A tyrosine on a β-strand, offering both an aromatic face and a hydrogen-bonding hydroxyl, is the most distinctive residue of this site on holo-[acyl-carrier-protein] synthase from Actinomycetes. The site also takes in neighbouring, largely hydrophobic strands and one face of the N-terminal helix.

Target sequence: MDHQQIFRDLGAAALATAGRPLSGIGIDLVAISHFSGQLAQPGSSFRTIFTAREQRACLVAADPDASFAARWAAREAFIKAWSQALYGHQPAIADTVEVFSQIEVLLDAWHRPALVLSGEVKEAFECSLPPAQICISLSHDGNYAAAIAVICQQ

Starting minibinder, 68 residues: KSFEEKALEAFEEGFQDLKNKIDKLLEETPLGTGEQRLKAYKEIQKMKDDMLENWLERVKELEEEANQ

Folding the sequences together gives this model.
């Protein structure tokens, strides 16, 4: 069986969490060409969105634009999951460019993604929720990148 | 078909529908006023949230059917 479809991998990750109590869950879907065009506009500080490590990884990927878009989708999915987990409370972080660089997406040698928080975002996350685990999955195909993020309390 | 295959098919269909809705909205929303773009952005975010909620409900239904 060929398992190359973008949505199958995300579905499997989502299904693994279905029926379990979650603090939050979020998805995102990004049109790669639209995203890349917005980042190319004058005055865009796209480098401050992505860490130096992320930029190096994306630029050597087979499709750099898709790799950047997938990492953006993962950030947005996480923010949605965190916002859902904070229902009824004030937002824990400001919506600034510095925030996005503190939400780093890393892939290991087997392409398994992890989300690493740093700085004020890490502190805000840890203060806003009981100890929690963040799980993400991301993929791309054609002109779309997609991600899912899940926040499970320990 | 197994529960898992049915649930994955529903997820793929939901994402495909979401993709089609986003494509259509982006084609129909010209580079107009900032108000029009904000409305489109909010509508897209609702579409994303609705897709996931609908799928989770569908998974619950499929799980109940499998357990009889």
């Amino acid at each position: 069986m060929d398992h190359q479809q973008i949505f199958r991998d995300l579905g499997a990750a989502a299904l693994a969490t279905a029926g379990r109590p979650l603090s939050g869950i979020g998805i995102d879907l990004v049109a790669i060409s639209h995203f890349s065009g917005q980042l190319a506009q004058p005055g865009s500080s796209f480098r401050t969105i992505f860490t130096a490590r992320e930029q190096r990884a994306c630029l050597v990927a087979a499709d750099p634009d898709a790799s950047f878009a997938a990492r953006w989708a993962a950030r947005e999915a996480f923010i949605k999951a965190w916002s859902q987990a904070l229902y009824g409370h004030q937002p824990a972080i400001a919506d600034t460019v510095e925030v996005f660089s503190q939400i780093e997406v890393l892939l290991d040698a087997w392409h398994r993604p992890a989300l690493v928080l740093s700085g004020e975002v890490k502190e805000a996350f840890e203060c806003s929720l009981p100890p929690a685990q963040i799980c993400i999955s991301l993929s791309h195909d054609g002109n779309y990148a997609a991600a899912i993020a899940v926040i499970c309390q320990q | 078909k197994s529960f898992e295959e049915k649930a994955l098919e529903a997820f793929e269909e939901g994402f495909q529908d979401l993709k089609n809705k986003i494509d259509k909205l982006l084609e129909e929303t010209p580079l107009g006023t900032g108000e029009q773009r904000l409305k489109a952005y909010k509508e897209i975010q609702k579409m994303k949230d609705d897709m996931l909620e609908n799928w989770l409900e569908r998974v619950k239904e499929l799980e109940e059917e499998a357990n009889q």

All structures and binding outcomes here are computed predictions, not experimental measurements. The binder's first helix runs from the target's N-terminal helix across target L29 to that tyrosine, Y144. Its second helix covers target I25 to D28 and reaches target K80. Each candidate makes one mutation in the running best, initially the starting binder, and a mutation is carried forward only where stated.

## Candidate 1: L18R

Following L18R, the binder is predicted to bind the target much more weakly. The original leucine, in the first helix, rests against target L29, whereas the variant has no reliable placement. Bringing a charged group to this hydrophobic strand probably costs hydration with little in return.

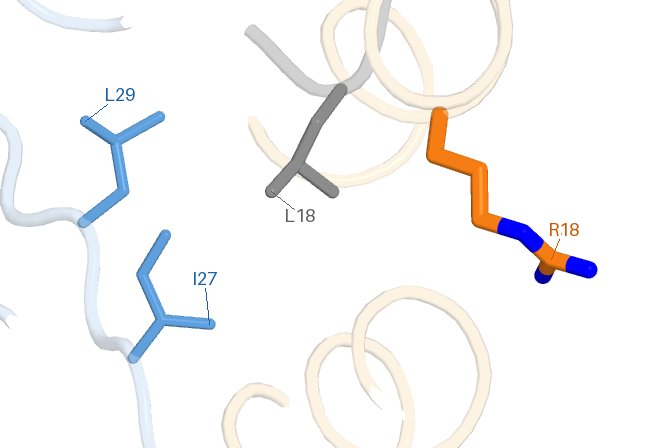
Binder mutation L18R, with the old side chain in gray, the new one in orange, and target I27 and L29 in blue. Here and below, any dashes link polar atoms that lie close in one sampled model; a bond that most other predictions lack is treated as absent in the text.

## Candidate 2: L18A

For the L18A variant, predicted affinity relative to the running best falls. Its binding geometry is uncertain, but alanine is probably too short to cover target L29 as leucine does. Losing that cover appears less costly than introducing arginine.

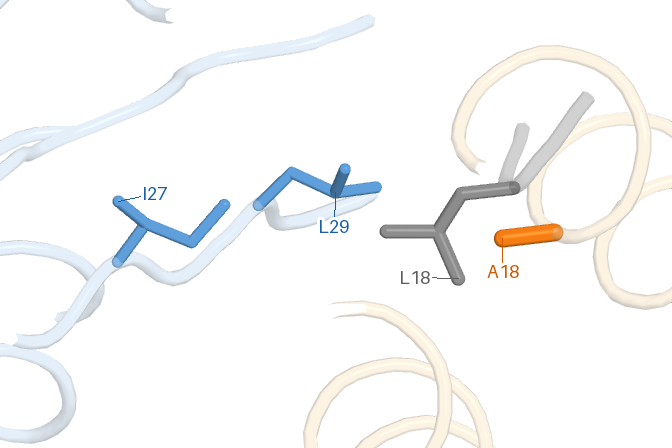
Binder mutation L18A beside target I27 and L29.

## Candidate 3: L52M

With L52M, the binder likely ranks below the running best. Binder L52 lies in the second helix, across target I25, G26 and I27, and no dependable arrangement emerges for its replacement. Methionine is also hydrophobic, but its flexible chain may fit over the glycine less neatly than branched leucine.

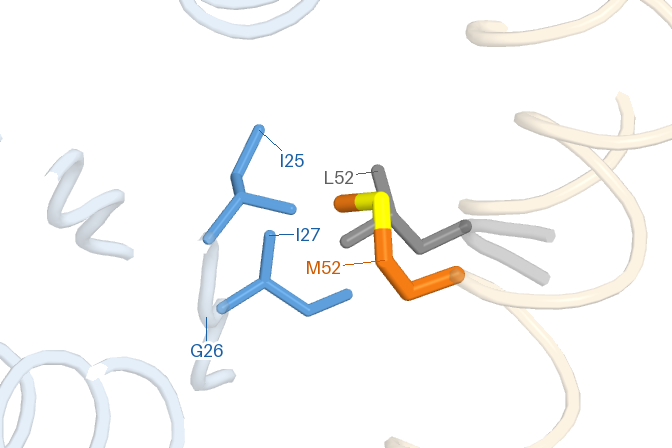
Binder mutation L52M with target I25, G26 and I27.

## Candidate 4: Q45S

The binder is changed by Q45S, and the predicted consequence is impaired binding. The glutamine reaches from the second helix to hydrogen-bond with target K80. Serine is probably too short to do the same, although the variant's position is too uncertain to confirm this.

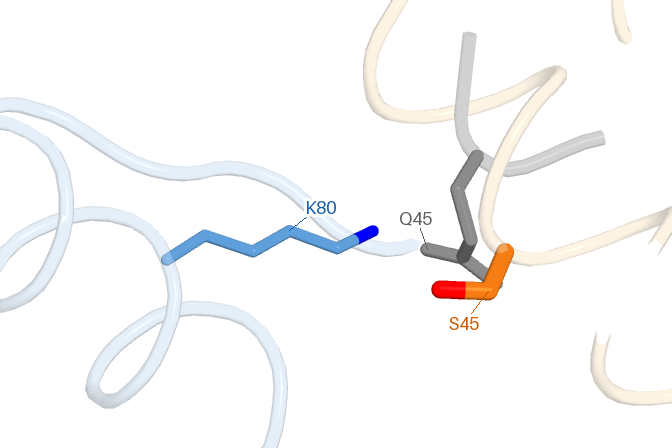
Binder mutation Q45S near target K80.

## Candidate 5: L18F

Following L18F, binding is expected to be far weaker. The leucine contact with target L29 gives way to a poorly defined complex, perhaps because a rigid ring crowds the strand. Together with arginine and alanine, this suggests that binder position 18 depends on shape as well as hydrophobicity.

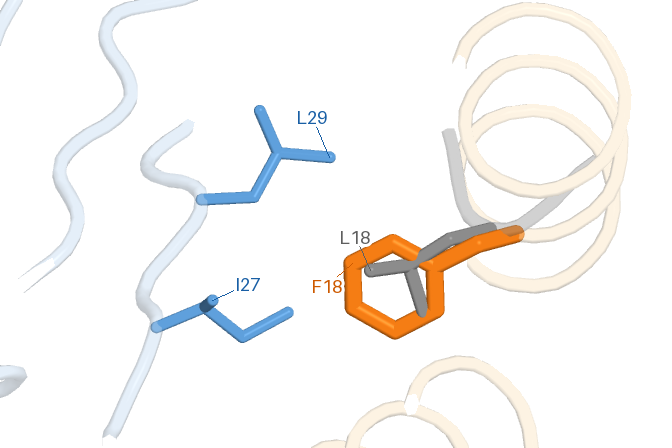
The L18F variant laid onto the earlier design's pose, with target I27 and L29.

## Candidate 6: L8R

For the L8R variant, computed affinity falls. Binder L8 sits against R8, G11 and A12 of the target's N-terminal helix, where small residues allow a close approach. The variant cannot be placed reliably; an arginine would plausibly lose this nonpolar fit and repel target R8.

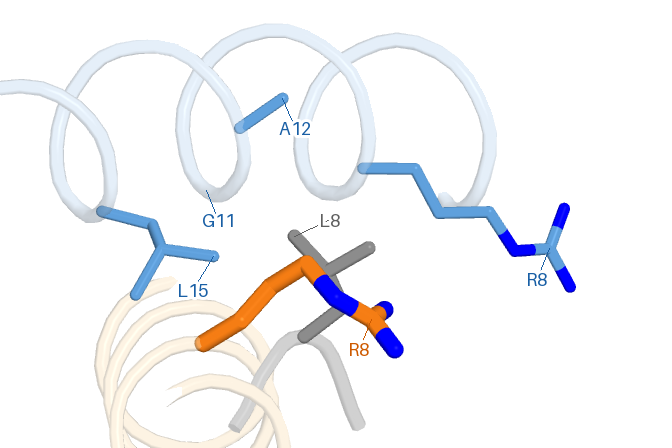
Binder mutation L8R with target R8, G11, A12 and L15.

## Candidate 7: A7M

With A7M, the design is predicted to rank below the running best as a binder. The methyl group of binder A7 meets target L15, while methionine's contacts remain unresolved. The two helices may lie too close here to accommodate a long side chain.

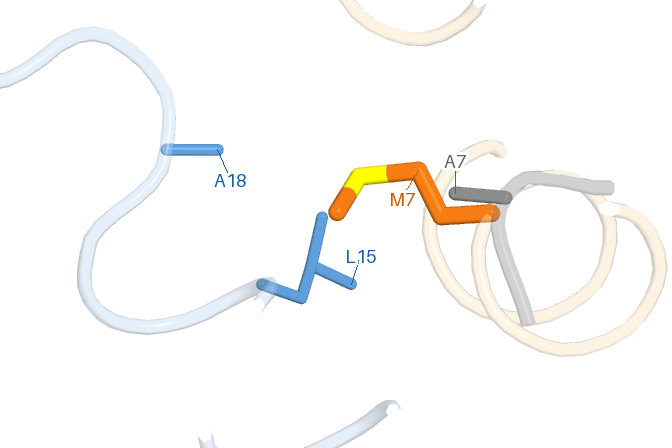
The A7M variant laid onto the earlier design's pose, with target L15 and A18.

## Candidate 8: F15L

The mutation F15L brings a predicted enhancement of binding. From the middle of the first helix, phenylalanine touches target F7, L10, I27, L29 and A146. Leucine retains only F7, and binder K48 also loses its contact with target I27. These losses do not explain the gain, though the ring may be too bulky for this junction of helix and sheet. F15L is carried forward.

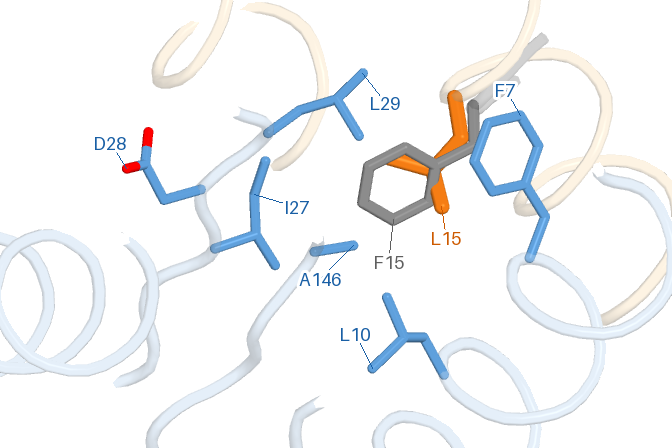
Binder mutation F15L among target F7, L10, I27, D28, L29 and A146.

## Candidate 9: K48L

Following K48L, the binder is modelled as binding much more weakly. Binder K48, in the second helix, lies against target D28 and K80 and forms a salt bridge with the aspartate. The variant has no well-defined bound position. Leucine cannot pair with a carboxylate, so the missing charge is a likely cause.

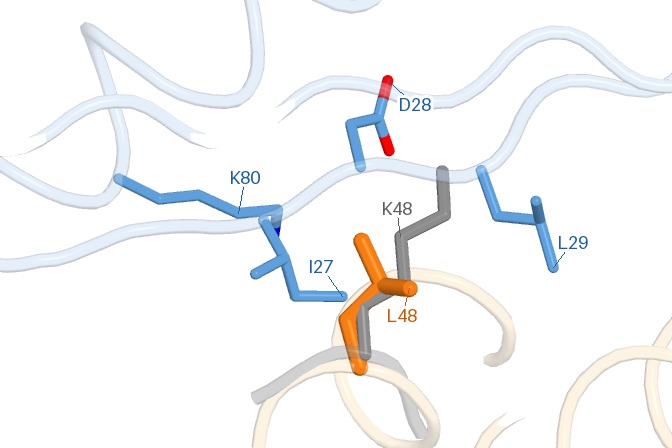
The K48L variant laid onto the earlier design's pose, with target I27, D28, L29 and K80.

## Candidate 10: L52I

For the L52I variant, predicted affinity stays about level. Isoleucine keeps the contacts with target I25 and I27 but loses G26, and binder F3 no longer meets target L15. Either branched isomer seems adequate on this strand, and the running best retains leucine.

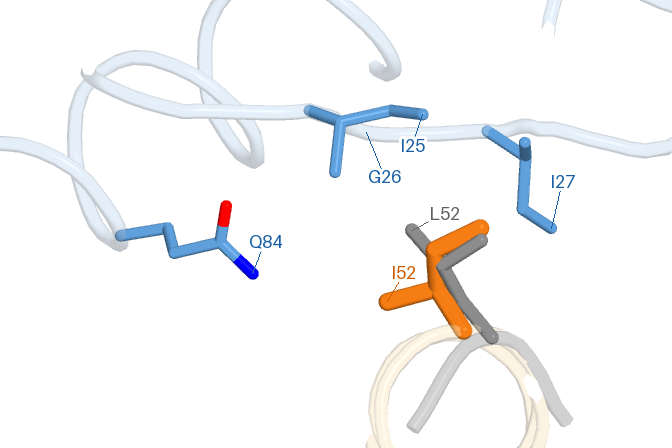
Binder mutation L52I with target I25, G26, I27 and Q84.

## Candidate 11: I22V

With I22V, the binder likely ranks far below the running best. Binder I22, in the first helix, spans target L29 and Y144, whereas the valine variant yields no trustworthy complex. Although just one carbon smaller, valine may be unable to bridge these side chains.

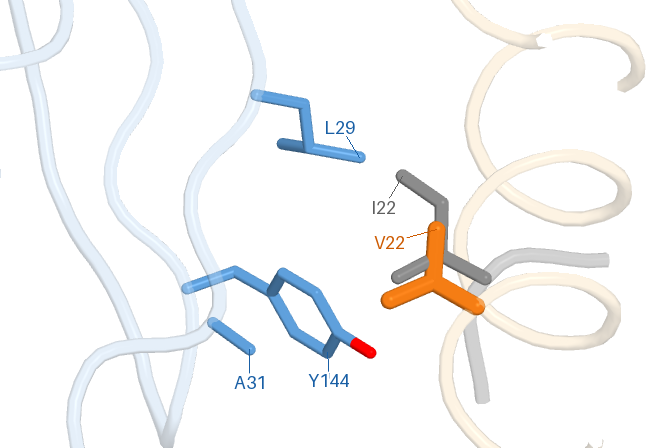
Binder mutation I22V with target L29, A31 and Y144.

## Candidate 12: E12W

The binder is changed by E12W, and a large impairment of binding is predicted. Binder E12 lies along target F7 and R8, forming a salt bridge with the arginine. Where tryptophan would sit is unclear, but it removes that charge pairing and may also crowd the target helix.

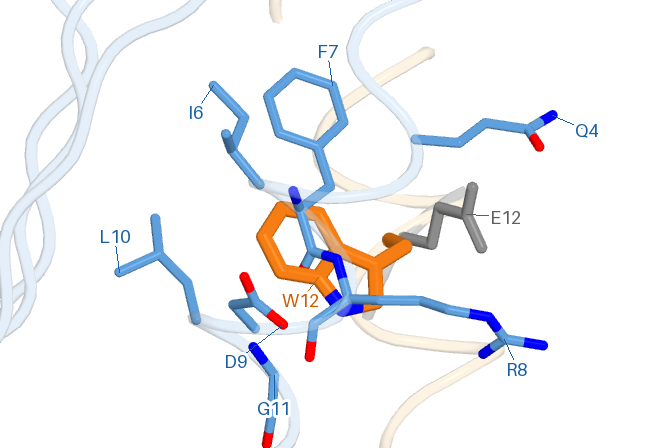
The E12W variant laid onto the earlier design's pose, with target residues including Q4, F7, R8 and G11.

## Candidate 13: L26Y

Following L26Y, the binder is predicted to bind more strongly. Leucine, near the end of the first helix, touches only target H34. Tyrosine keeps that contact, adds a hydrogen bond to the histidine and reaches target A31. A ring with a polar tip appears to suit this partly polar edge, and L26Y joins F15L in the running best.

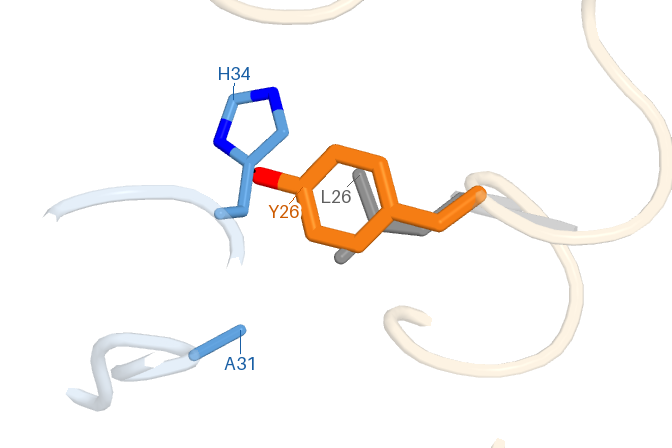
Binder mutation L26Y beside target A31 and H34.

## Candidate 14: I22L

For the I22L variant, modelled affinity falls. In the current running best, binder I22 touches only target Y144, while leucine touches both Y144 and L29. The added contact leaves the decline unexplained, but alongside the valine result it suggests that both length and branching matter.

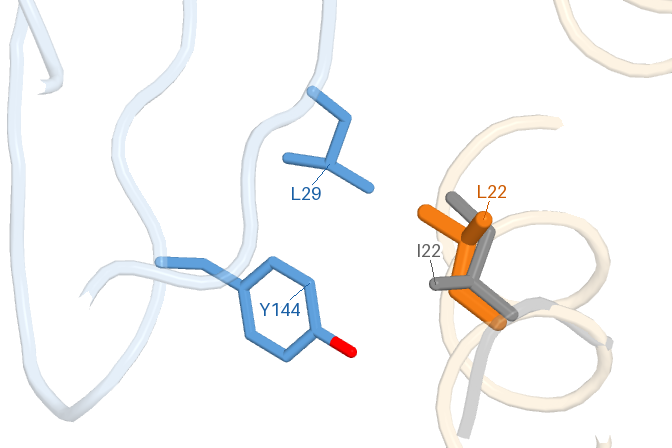
Binder mutation I22L with target L29 and Y144.

## Candidate 15: D23P

With D23P, the design is expected to rank far below the running best as a binder. Binder D23 rests against target Y144 and hydrogen-bonds to it; the variant's placement is unresolved. Proline lacks both the carboxylate and a backbone amide hydrogen, so it probably sacrifices that bond and distorts the first helix.

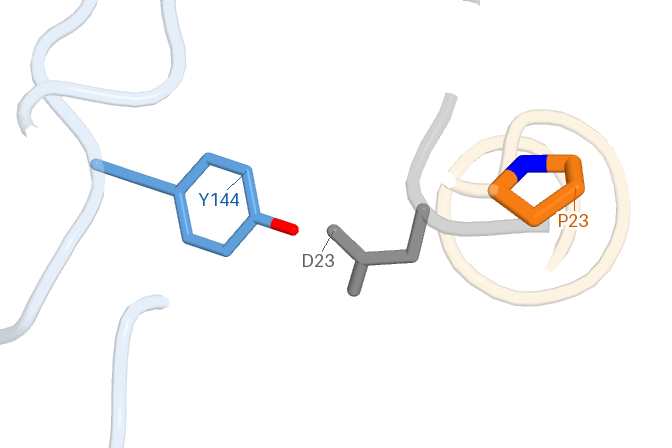
Binder mutation D23P beside target Y144.

## Candidate 16: K19M

The mutation K19M leads to a computed impairment of binding. Lysine lies against target F7 and Y144. Methionine keeps both, adds target H3 and L29, and makes a backbone hydrogen bond with Y144. However, binder F11 and M51 both lose contact with target I27, so the local gains may come at the expense of packing elsewhere.

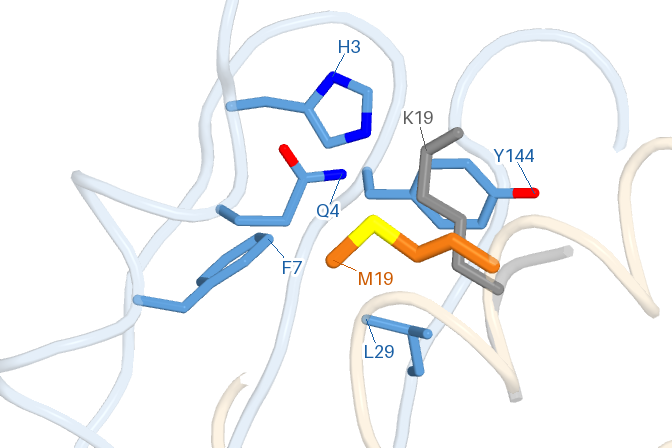
Binder mutation K19M among target H3, Q4, F7, L29 and Y144.

## Candidate 17: D23E

Following D23E, predicted binding is much weaker. Glutamate preserves both the packing and the hydrogen bond with target Y144, yet binder I22 loses that tyrosine and binder Y26 loses target A31. The extra methylene may maintain the bond only by displacing this end of the helix.

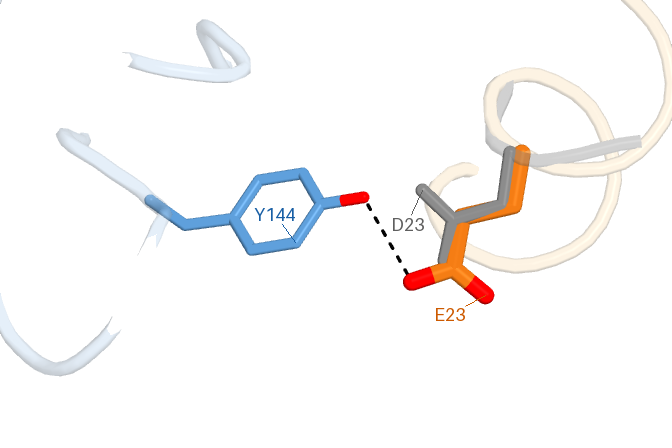
Binder mutation D23E beside target Y144.

## Candidate 18: L15F

For the L15F variant, which restores the binder's starting residue, predicted affinity falls. Phenylalanine adds target L10, I27 and A146 to leucine's contact with F7. Meanwhile, binder F11 loses target I27, and binder Q16 and K19 lose target F7. This supports the inference that the ring makes its own contacts while holding its neighbours away.

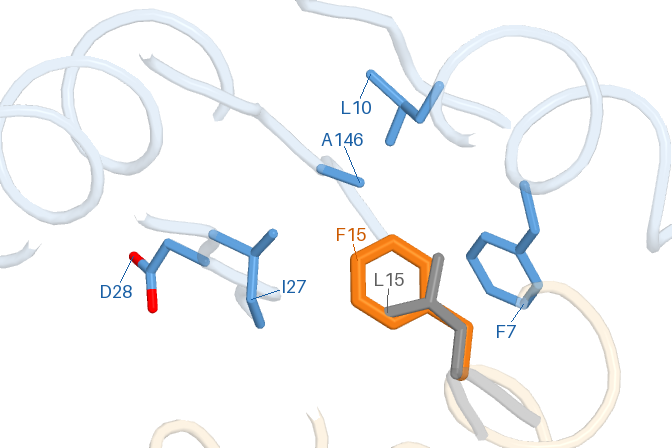
Binder mutation L15F among target F7, L10, I27, D28 and A146.

## Candidate 19: L15M

With L15M, the binder likely ranks above the running best. Methionine keeps leucine's contact with target F7 and extends to target L29, while binder L56 gains a contact with target I25. A slender, flexible chain may link the target's helix and sheet without the crowding of a ring. L15M is carried forward.

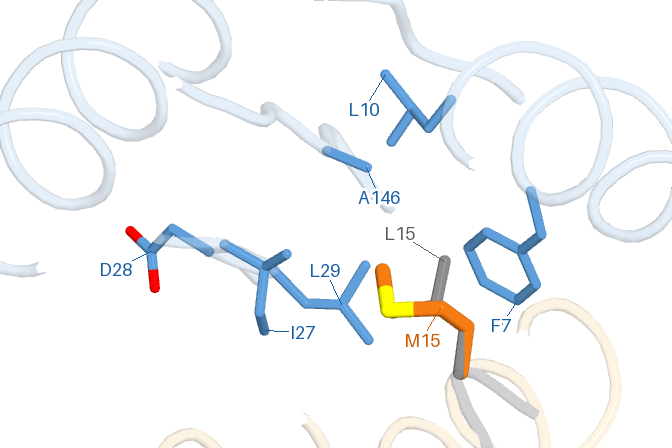
Binder mutation L15M among target F7, L10, I27, D28, L29 and A146.

## What the predictions favor

The best design overall is candidate 19, which differs from the start by F15M and L26Y and is predicted to be a far better binder.

Final sequence: KSFEEKALEAFEEGMQDLKNKIDKLYEETPLGTGEQRLKAYKEIQKMKDDMLENWLERVKELEEEANQ

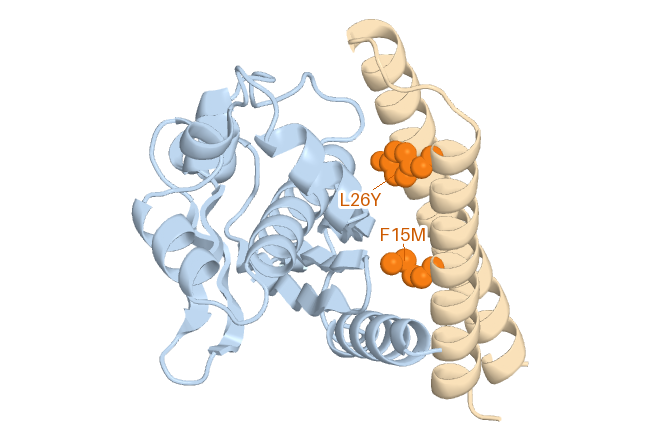
The whole final complex, with the target in pale blue, the binder in pale orange, and the side chains from F15M and L26Y as orange spheres.

The final interface is confidently modelled and has a hydrophobic centre. Binder A7, L8, F11 and W55 cover the target's N-terminal helix, while binder F11, M15, L18, I22, M51, L52 and L56 cover the strand bearing target I25, I27 and L29. Here the predictions favor closely matched shapes on the binder: alanine at 7, leucine at 8 and 18, isoleucine at 22, and leucine or isoleucine at 52. At 15 they favor methionine over leucine, and leucine over phenylalanine.

Around this centre, the predictions favor polar side chains of suitable charge and reach. Binder E12 pairs with target R8, binder K48 with target D28, binder Q45 with target K80, and binder D23 with target Y144. A tyrosine at binder position 26 suits target A31 and H34, although its hydrogen bond is absent from the final model. Binder E5 and D49 add salt bridges to target R8 and K80, respectively, but their contributions are untested.

The predictions argue against placing charge on the hydrophobic contacts, trading salt bridges for nonpolar bulk, shortening binder residues 18, 22 or 45, and replacing binder D23 with proline or the longer glutamate. Above all, they favor side chains that fit without disturbing their neighbours, even where an alternative touches more of the target.